Scientist: What is the starting design, and how does it sit? Here are the sequences.

The target, a DUF2867 domain-containing protein from Actinomycetota: MEQLSYIDEHVIRIDAPPSRVWDGLRHYVDGFLRSAEHNALGFLLGARPRAGFAIGGVDPEMQLTLTGQHRFSRYELVFELAEARDGGTQLRAQTYADFPGLRGRIYRALVIGTRGHVVATNHILHSVKRQIVGKH

The starting nanobody, numbered sequentially along the chain like the target: DVQLVESGGGVVQPGGSLRLSCVASGYTVSTASEGWYRQAPGKEREKVAHIFRSGVPEYADSAKGRFTISRDESKNTVYLQMNSLRPEDTAAYYCRAYIPSVNSAYWGQGTLVTVSS

The predicted pose of the binder on its target:
Amino acid sequence: MEQLSYIDEHVIRIDAPPSRVWDGLRHYVDGFLRSAEHNALGFLLGARPRAGFAIGGVDPEMQLTLTGQHRFSRYELVFELAEARDGGTQLRAQTYADFPGLRGRIYRALVIGTRGHVVATNHILHSVKRQIVGKH
Amino acid sequence: DVQLVESGGGVVQPGGSLRLSCVASGYTVSTASEGWYRQAPGKEREKVAHIFRSGVPEYADSAKGRFTISRDESKNTVYLQMNSLRPEDTAAYYCRAYIPSVNSAYWGQGTLVTVSS
Repeated sequence: MEQLSYIDEHVIRIDAPPSRVWDGLRHYVDGFLRSAEHNALGFLLGARPRAGFAIGGVDPEMQLTLTGQHRFSRYELVFELAEARDGGTQLRAQTYADFPGLRGRIYRALVIGTRGHVVATNHILHSVKRQIVGKH
Repeated sequence: DVQLVESGGGVVQPGGSLRLSCVASGYTVSTASEGWYRQAPGKEREKVAHIFRSGVPEYADSAKGRFTISRDESKNTVYLQMNSLRPEDTAAYYCRAYIPSVNSAYWGQGTLVTVSS
């Protein structure tokens, strides 16, 4: 696959070791992918996979890569887990994407320019944190 | 074929500096993430530094403020600049790359760093 451009990154800290954060992240993502499989918006955008993302790579306890594409964009969402100084974990979500052609550029302006991806990415990060902190 | 070749290890006195190099072939370093790990005799291999695909670096507490990881894309090389070296930094140092497109990690063969008076 051709190299995608870095868009941005968002980071939160979770008060749990990387192994627990990893398990929580995997659980959240697996549930998200199952529930998104029948997403009508993904169908209309021509998303492949239909859920919008697939697991593209797993570096256990360090990195989870989700990949996807649709009519207007090819993208990767990369989660990286780093042990924080105090024994917690910094969970980073990095967005890589390109937006080919004129229609892709217009789509980029509408999605990236309105910060919709920022809201969605932060929602994912905080959802993972709530799941992990609520469990032990 | 993906290959990682480390160099730059050696013997140095406490307080000294070394720069380790990891020359990559078979992939482009900016498309992956890379890290430096070390293993002292009788100890488990531990992460020392990591550089994300975006170029953002991260360090273990033992390395913060003393070590710097970087890339040179024109030479397809990852560096670890090690300053203020201490005897406890004595270890074999290994370069690791994780390449998402093939979902695999690769290791170099290592370069030995010895810090002693």

Colleague: All structures and binding changes here are computed predictions, not measurements. The nanobody lies across the target's strands. In its CDR2, F52 rests against target E80 and R92, R53 pairs with target E76, and E58 pairs with target R92. In CDR3, R96 forms a salt bridge with target D59, while Y98 and N103 hydrogen-bond to the backbone of target V58. This design is our reference until a mutant ranks above it.

Scientist: Suppose we introduce F52D, replacing the ring against target E80 and R92. What happens to binding?

Colleague: Predicted binding falls sharply, and no reliable bound arrangement emerges. Aspartate probably gives up useful packing while putting a negative charge beside target E80. F52 stays.

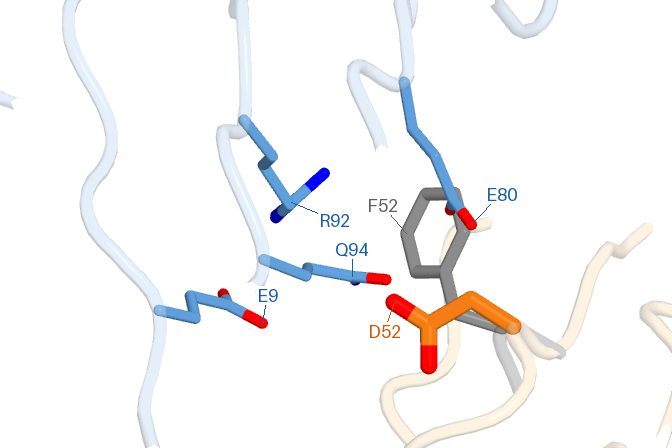
Binder F52D overlaid on the earlier design's pose near target E9, E80, R92 and Q94, with the old side chain gray, the new one orange and target residues blue. Dashes in these pictures mark polar contacts in a single prediction; the discussion ignores those that don't recur across predictions.

Scientist: Binder V56 has no steady contact, and Y98 touches target V58, D59 and Q63. Is V56Y with Y98F an upgrade?

Colleague: Yes, a predicted upgrade, and the new reference. Y56 lies against target A82 and R92 and hydrogen-bonds to Q90. F98 loses the backbone hydrogen bond but covers target G57, V58 and D59, and binder P100 now meets target T65. The larger side chain at 56 may fill unused space, though neither mutation can be credited alone.

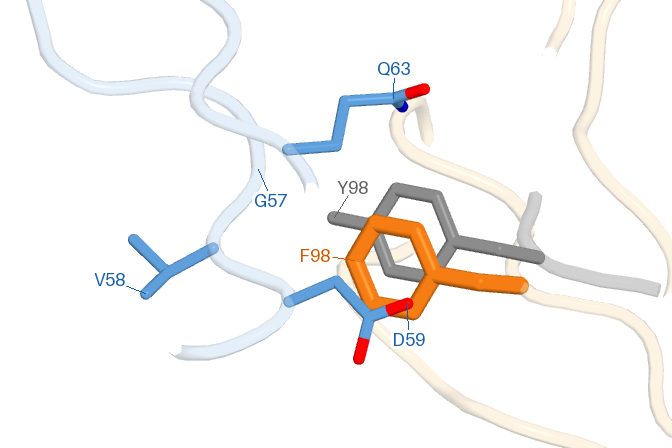
Binder Y98F beside target G57, V58, D59 and Q63.

Scientist: What's your verdict on Y56L with F98V, replacing both of those rings: a help, a hindrance or neither?

Colleague: A hindrance, by the prediction. L56 only grazes target A82, Q90 and R92, V98 retains just D59, and binder E58 loses target A82. The smaller side chains seem to cover too little surface, but either could be responsible.

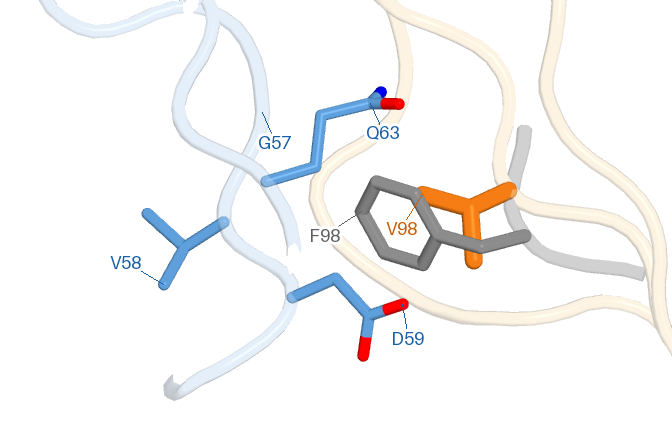
Binder F98V beside target G57, V58, D59 and Q63.

Scientist: Back to the reference, with F98 over target G57, V58 and D59. Is F98E an improvement?

Colleague: No, it's predicted to be a long step backward, with no dependable placement on the target. Losing the ring is a likely cause, and a negative charge near target D59 may add to it.

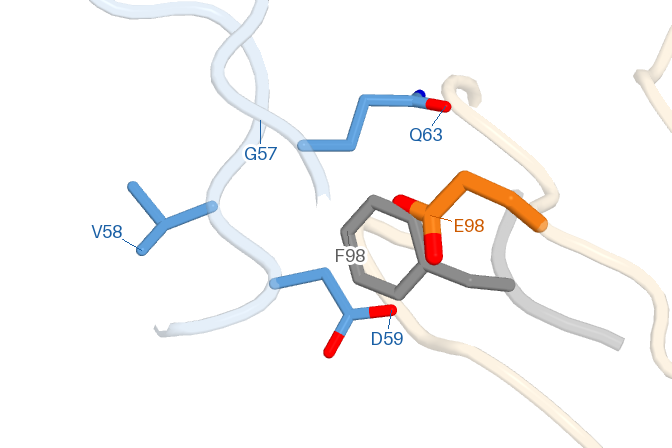
Binder F98E with target G57, V58, D59 and Q63.

Scientist: Is F98M, on that same patch, a stronger binder than the reference?

Colleague: No, it's expected to be far weaker, again without a trustworthy bound structure. Methionine is uncharged and hydrophobic, so greasiness alone seems insufficient. A flat, rigid ring may fit this stretch of strand better than a flexible chain.

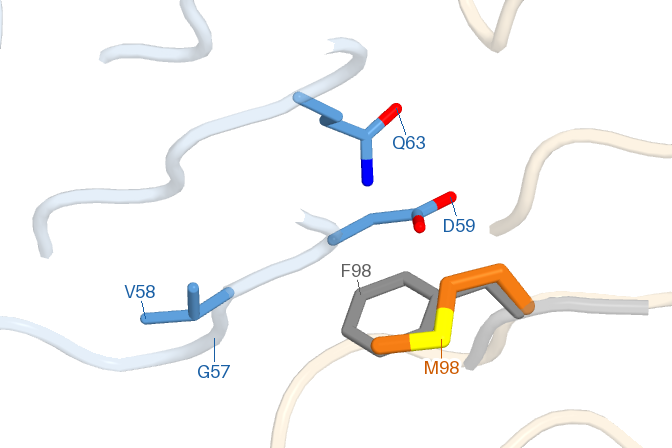
Binder F98M with target G57, V58, D59 and Q63.

Scientist: Say we make F98H there, along with S101I at a binder position with no steady contact. What happens?

Colleague: Predicted binding stays about level, so the reference stands. H98 touches target V58 and D59 and hydrogen-bonds to the V58 backbone, while I101 reaches target M1. That fits a preference for a ring at 98, although one mutation could be offsetting the other.

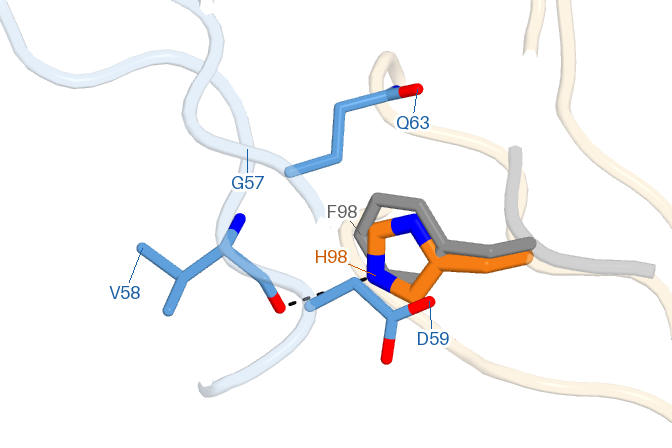
Binder F98H near target G57, V58, D59 and Q63.

Scientist: Binder Y56 contacts target A82, Q90 and R92, while N103 touches target G57 and bonds to the V58 backbone. Is Y56D with N103K an upgrade?

Colleague: No, a large predicted downgrade, and the model finds no convincing way to dock it. Removing a ring in one loop and a backbone-binding amide in another may loosen both sides, but their effects can't be separated.

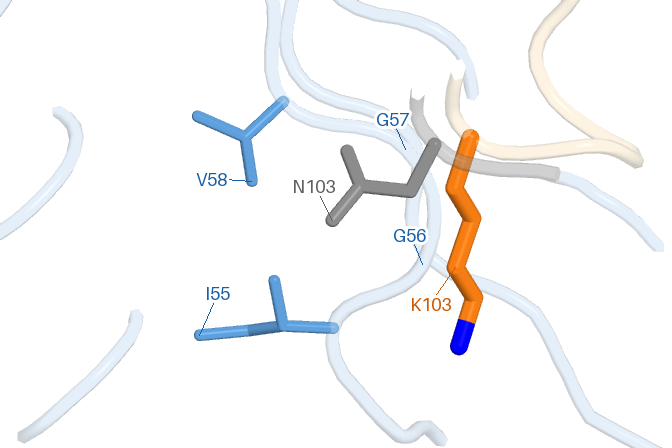
Binder N103K near target I55, G56, G57 and V58.

Scientist: In the reference, binder E58 touches target A82 and hydrogen-bonds to the E83 backbone, close to that residue's negative charge. Does E58D help, hinder or neither?

Colleague: It's predicted to help, and becomes the reference. D58 keeps the same contacts, and binder D61 now also sits near target E83, another like-charge pairing. The contacts don't explain this gain.

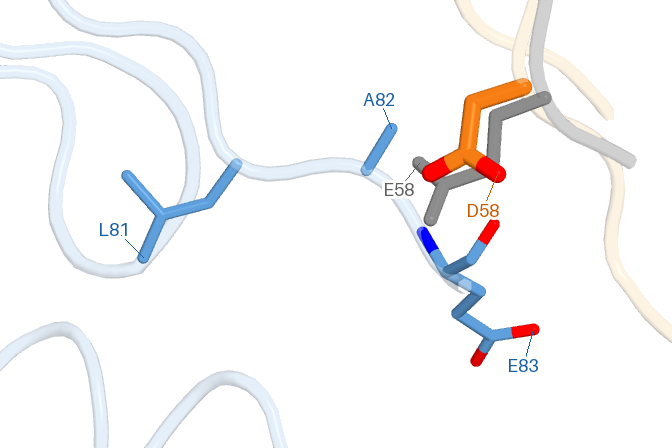
Binder E58D beside target L81, A82 and E83.

Scientist: Is D58R, reversing the charge next to target A82 and E83, an improvement?

Colleague: No, the prediction is a big step backward. R58 hydrogen-bonds to target Q90 but sits near the positive R92, and no longer holds the E83 backbone. Binder F52 loses target A82, and Y56 loses its bond to Q90. The long cation probably disturbs its neighbors and meets repulsion. D58 stays.

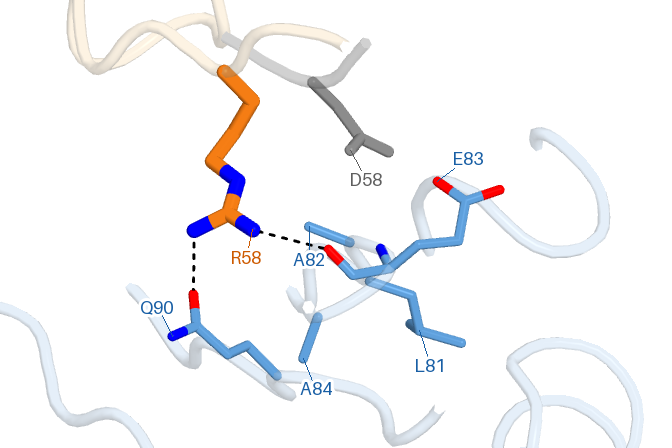
Binder D58R among target L81, A82, E83, A84 and Q90.

Scientist: Binder S54 currently hydrogen-bonds to target E80 through both backbone and side chain. Is S54R a stronger binder?

Colleague: Yes, it's modelled as stronger, and is the new reference. R54 stretches along target Y6, Q94 and Y96 and forms a salt bridge with E9. Binder Y56 shifts from target A82 and Q90 to contact and hydrogen-bond with E9, while F52 leaves A82. Arginine's reach and charge plausibly suit an aromatic patch with an acid beside it.

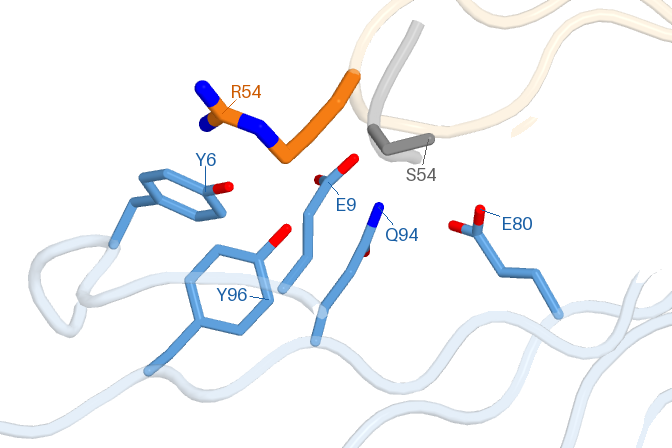
Binder S54R among target Y6, E9, E80, Q94 and Y96.

Scientist: Now F52 touches target E80, and Y56 touches target E9 and R92. What happens with F52T plus Y56R?

Colleague: Predicted binding decreases. T52 still meets target E80, and R56 forms salt bridges with E9 and E80, but it lies against the positive R92. Binder D58 also loses target A82 and the E83 backbone. Those costs may outweigh the new bridges, though neither mutation is isolated. Both rings stay.

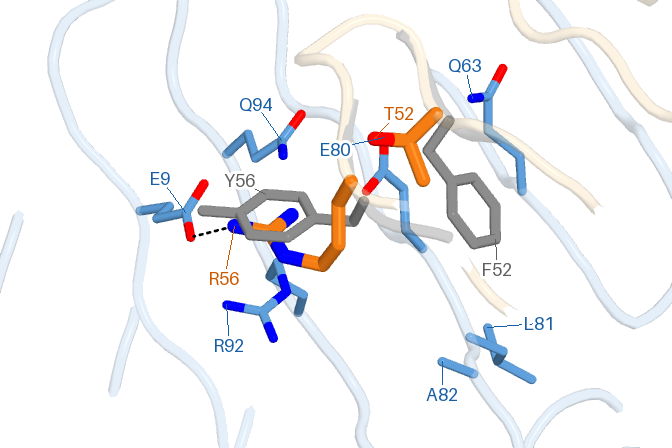
Binder Y56R and F52T near target E9, Q63, E80, L81, A82, R92 and Q94.

Scientist: Binder R53 pairs with target E76 and leans on Y96. Is R53K an upgrade?

Colleague: No, a sideways move in the prediction, so R53 remains. K53 keeps target Y96 and trades the salt bridge for a hydrogen bond to Q3. That particular bridge appears replaceable.

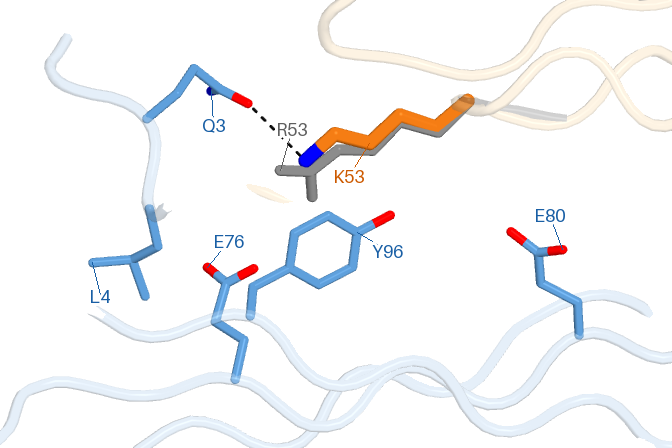
Binder R53K near target Q3, L4, E76, E80 and Y96.

Scientist: And your verdict on R54I, where the arginine spans target Y6, Q94 and Y96 and pairs with E9?

Colleague: A major predicted hindrance. I54 keeps target Y6 and Q94 but loses Y96 and E9. Binder Y56 also leaves E9, hydrogen-bonding to target R92 instead, and D58 loses its backbone bond. R54 seems to organize the loop in a way that a short, branched hydrophobe cannot, so it stays.

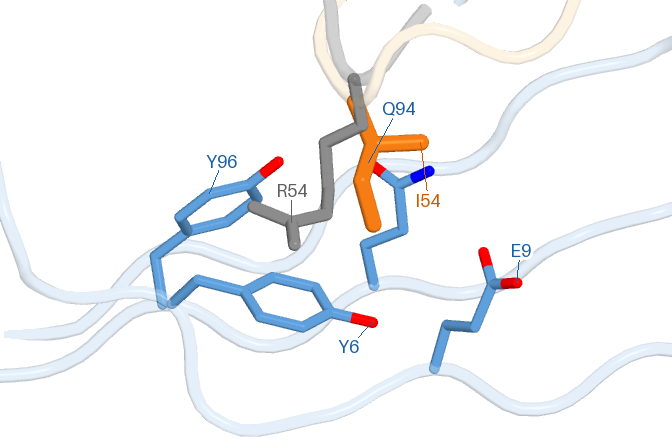
Binder R54I beside target Y6, E9, Q94 and Y96.

Scientist: Is R53Y, at the position touching target E76 and Y96, an improvement?

Colleague: No, a predicted step backward. Y53 keeps target Y96 but has no polar partner. Since lysine is tolerated, this position likely favors a flexible, positive side chain.

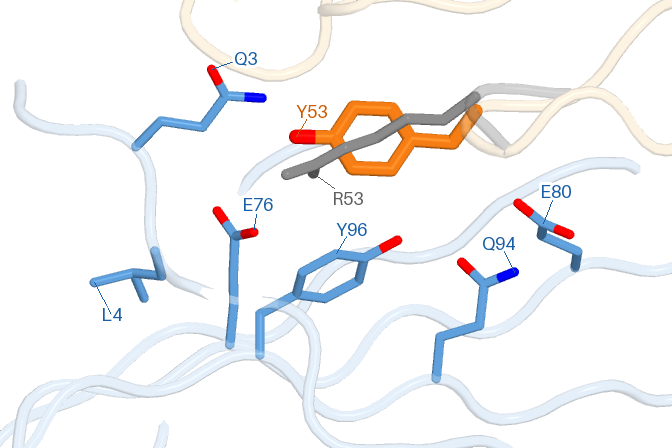
Binder R53Y near target Q3, L4, E76, E80, Q94 and Y96.

Scientist: Binder H50 rests against target M62. Is H50M a stronger binder?

Colleague: No, it's predicted to be about equivalent. M50 touches the same residue, suggesting that simple contact is enough here. H50 stays.

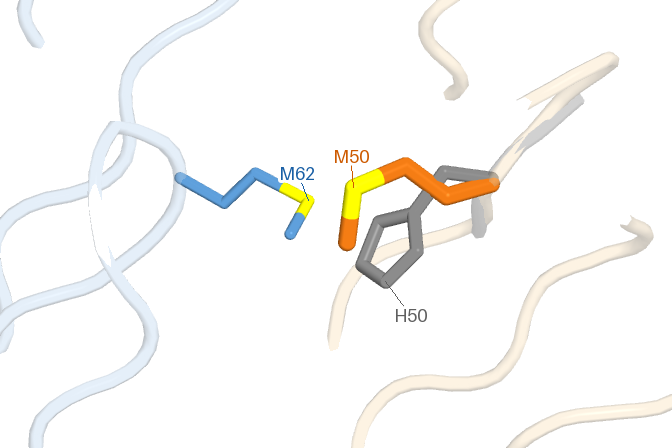
Binder H50M beside target M62.

Scientist: Which design comes out best overall?

Colleague: The one carrying S54R, V56Y, E58D and Y98F. It ranks far above the start, with a confidently predicted interface.

Its sequence: DVQLVESGGGVVQPGGSLRLSCVASGYTVSTASEGWYRQAPGKEREKVAHIFRRGYPDYADSAKGRFTISRDESKNTVYLQMNSLRPEDTAAYYCRAFIPSVNSAYWGQGTLVTVSS

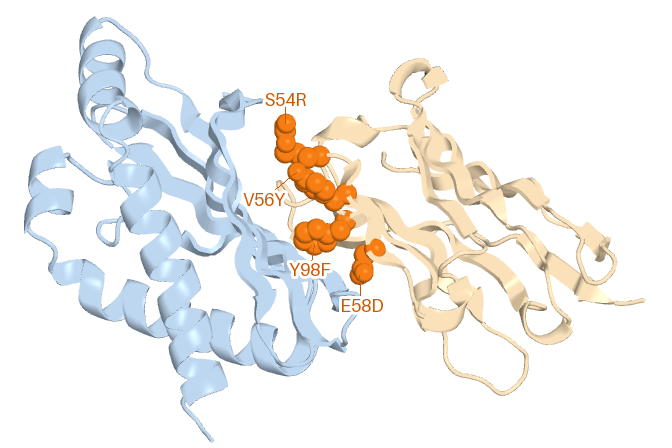
The final complex, with the target pale blue, the binder pale orange and the side chains that differ from the start as orange spheres.

Scientist: So what does this target want from a binder?

Colleague: The predictions favor a CDR2 with arginine at 54 reaching target E9 across Y6, Q94 and Y96, and arginine or lysine at 53 beside target Y96. They favor phenylalanine at 52 against target E80, tyrosine at 56 between target E9 and R92, and aspartate at 58 by the target's E83 backbone. Position 50 accepts histidine or methionine.

In CDR3, they favor an aromatic ring at 98 over target G57 to D59. Binder R96 and N103 flank it, holding target D59 and the V58 backbone, though neither is changed alone. They argue against an acid at 52, glutamate or methionine at 98, tyrosine at 53, isoleucine at 54 and arginine at 58. On this acid-rich face, positive charge appears useful where it reaches an acid while staying clear of target R92.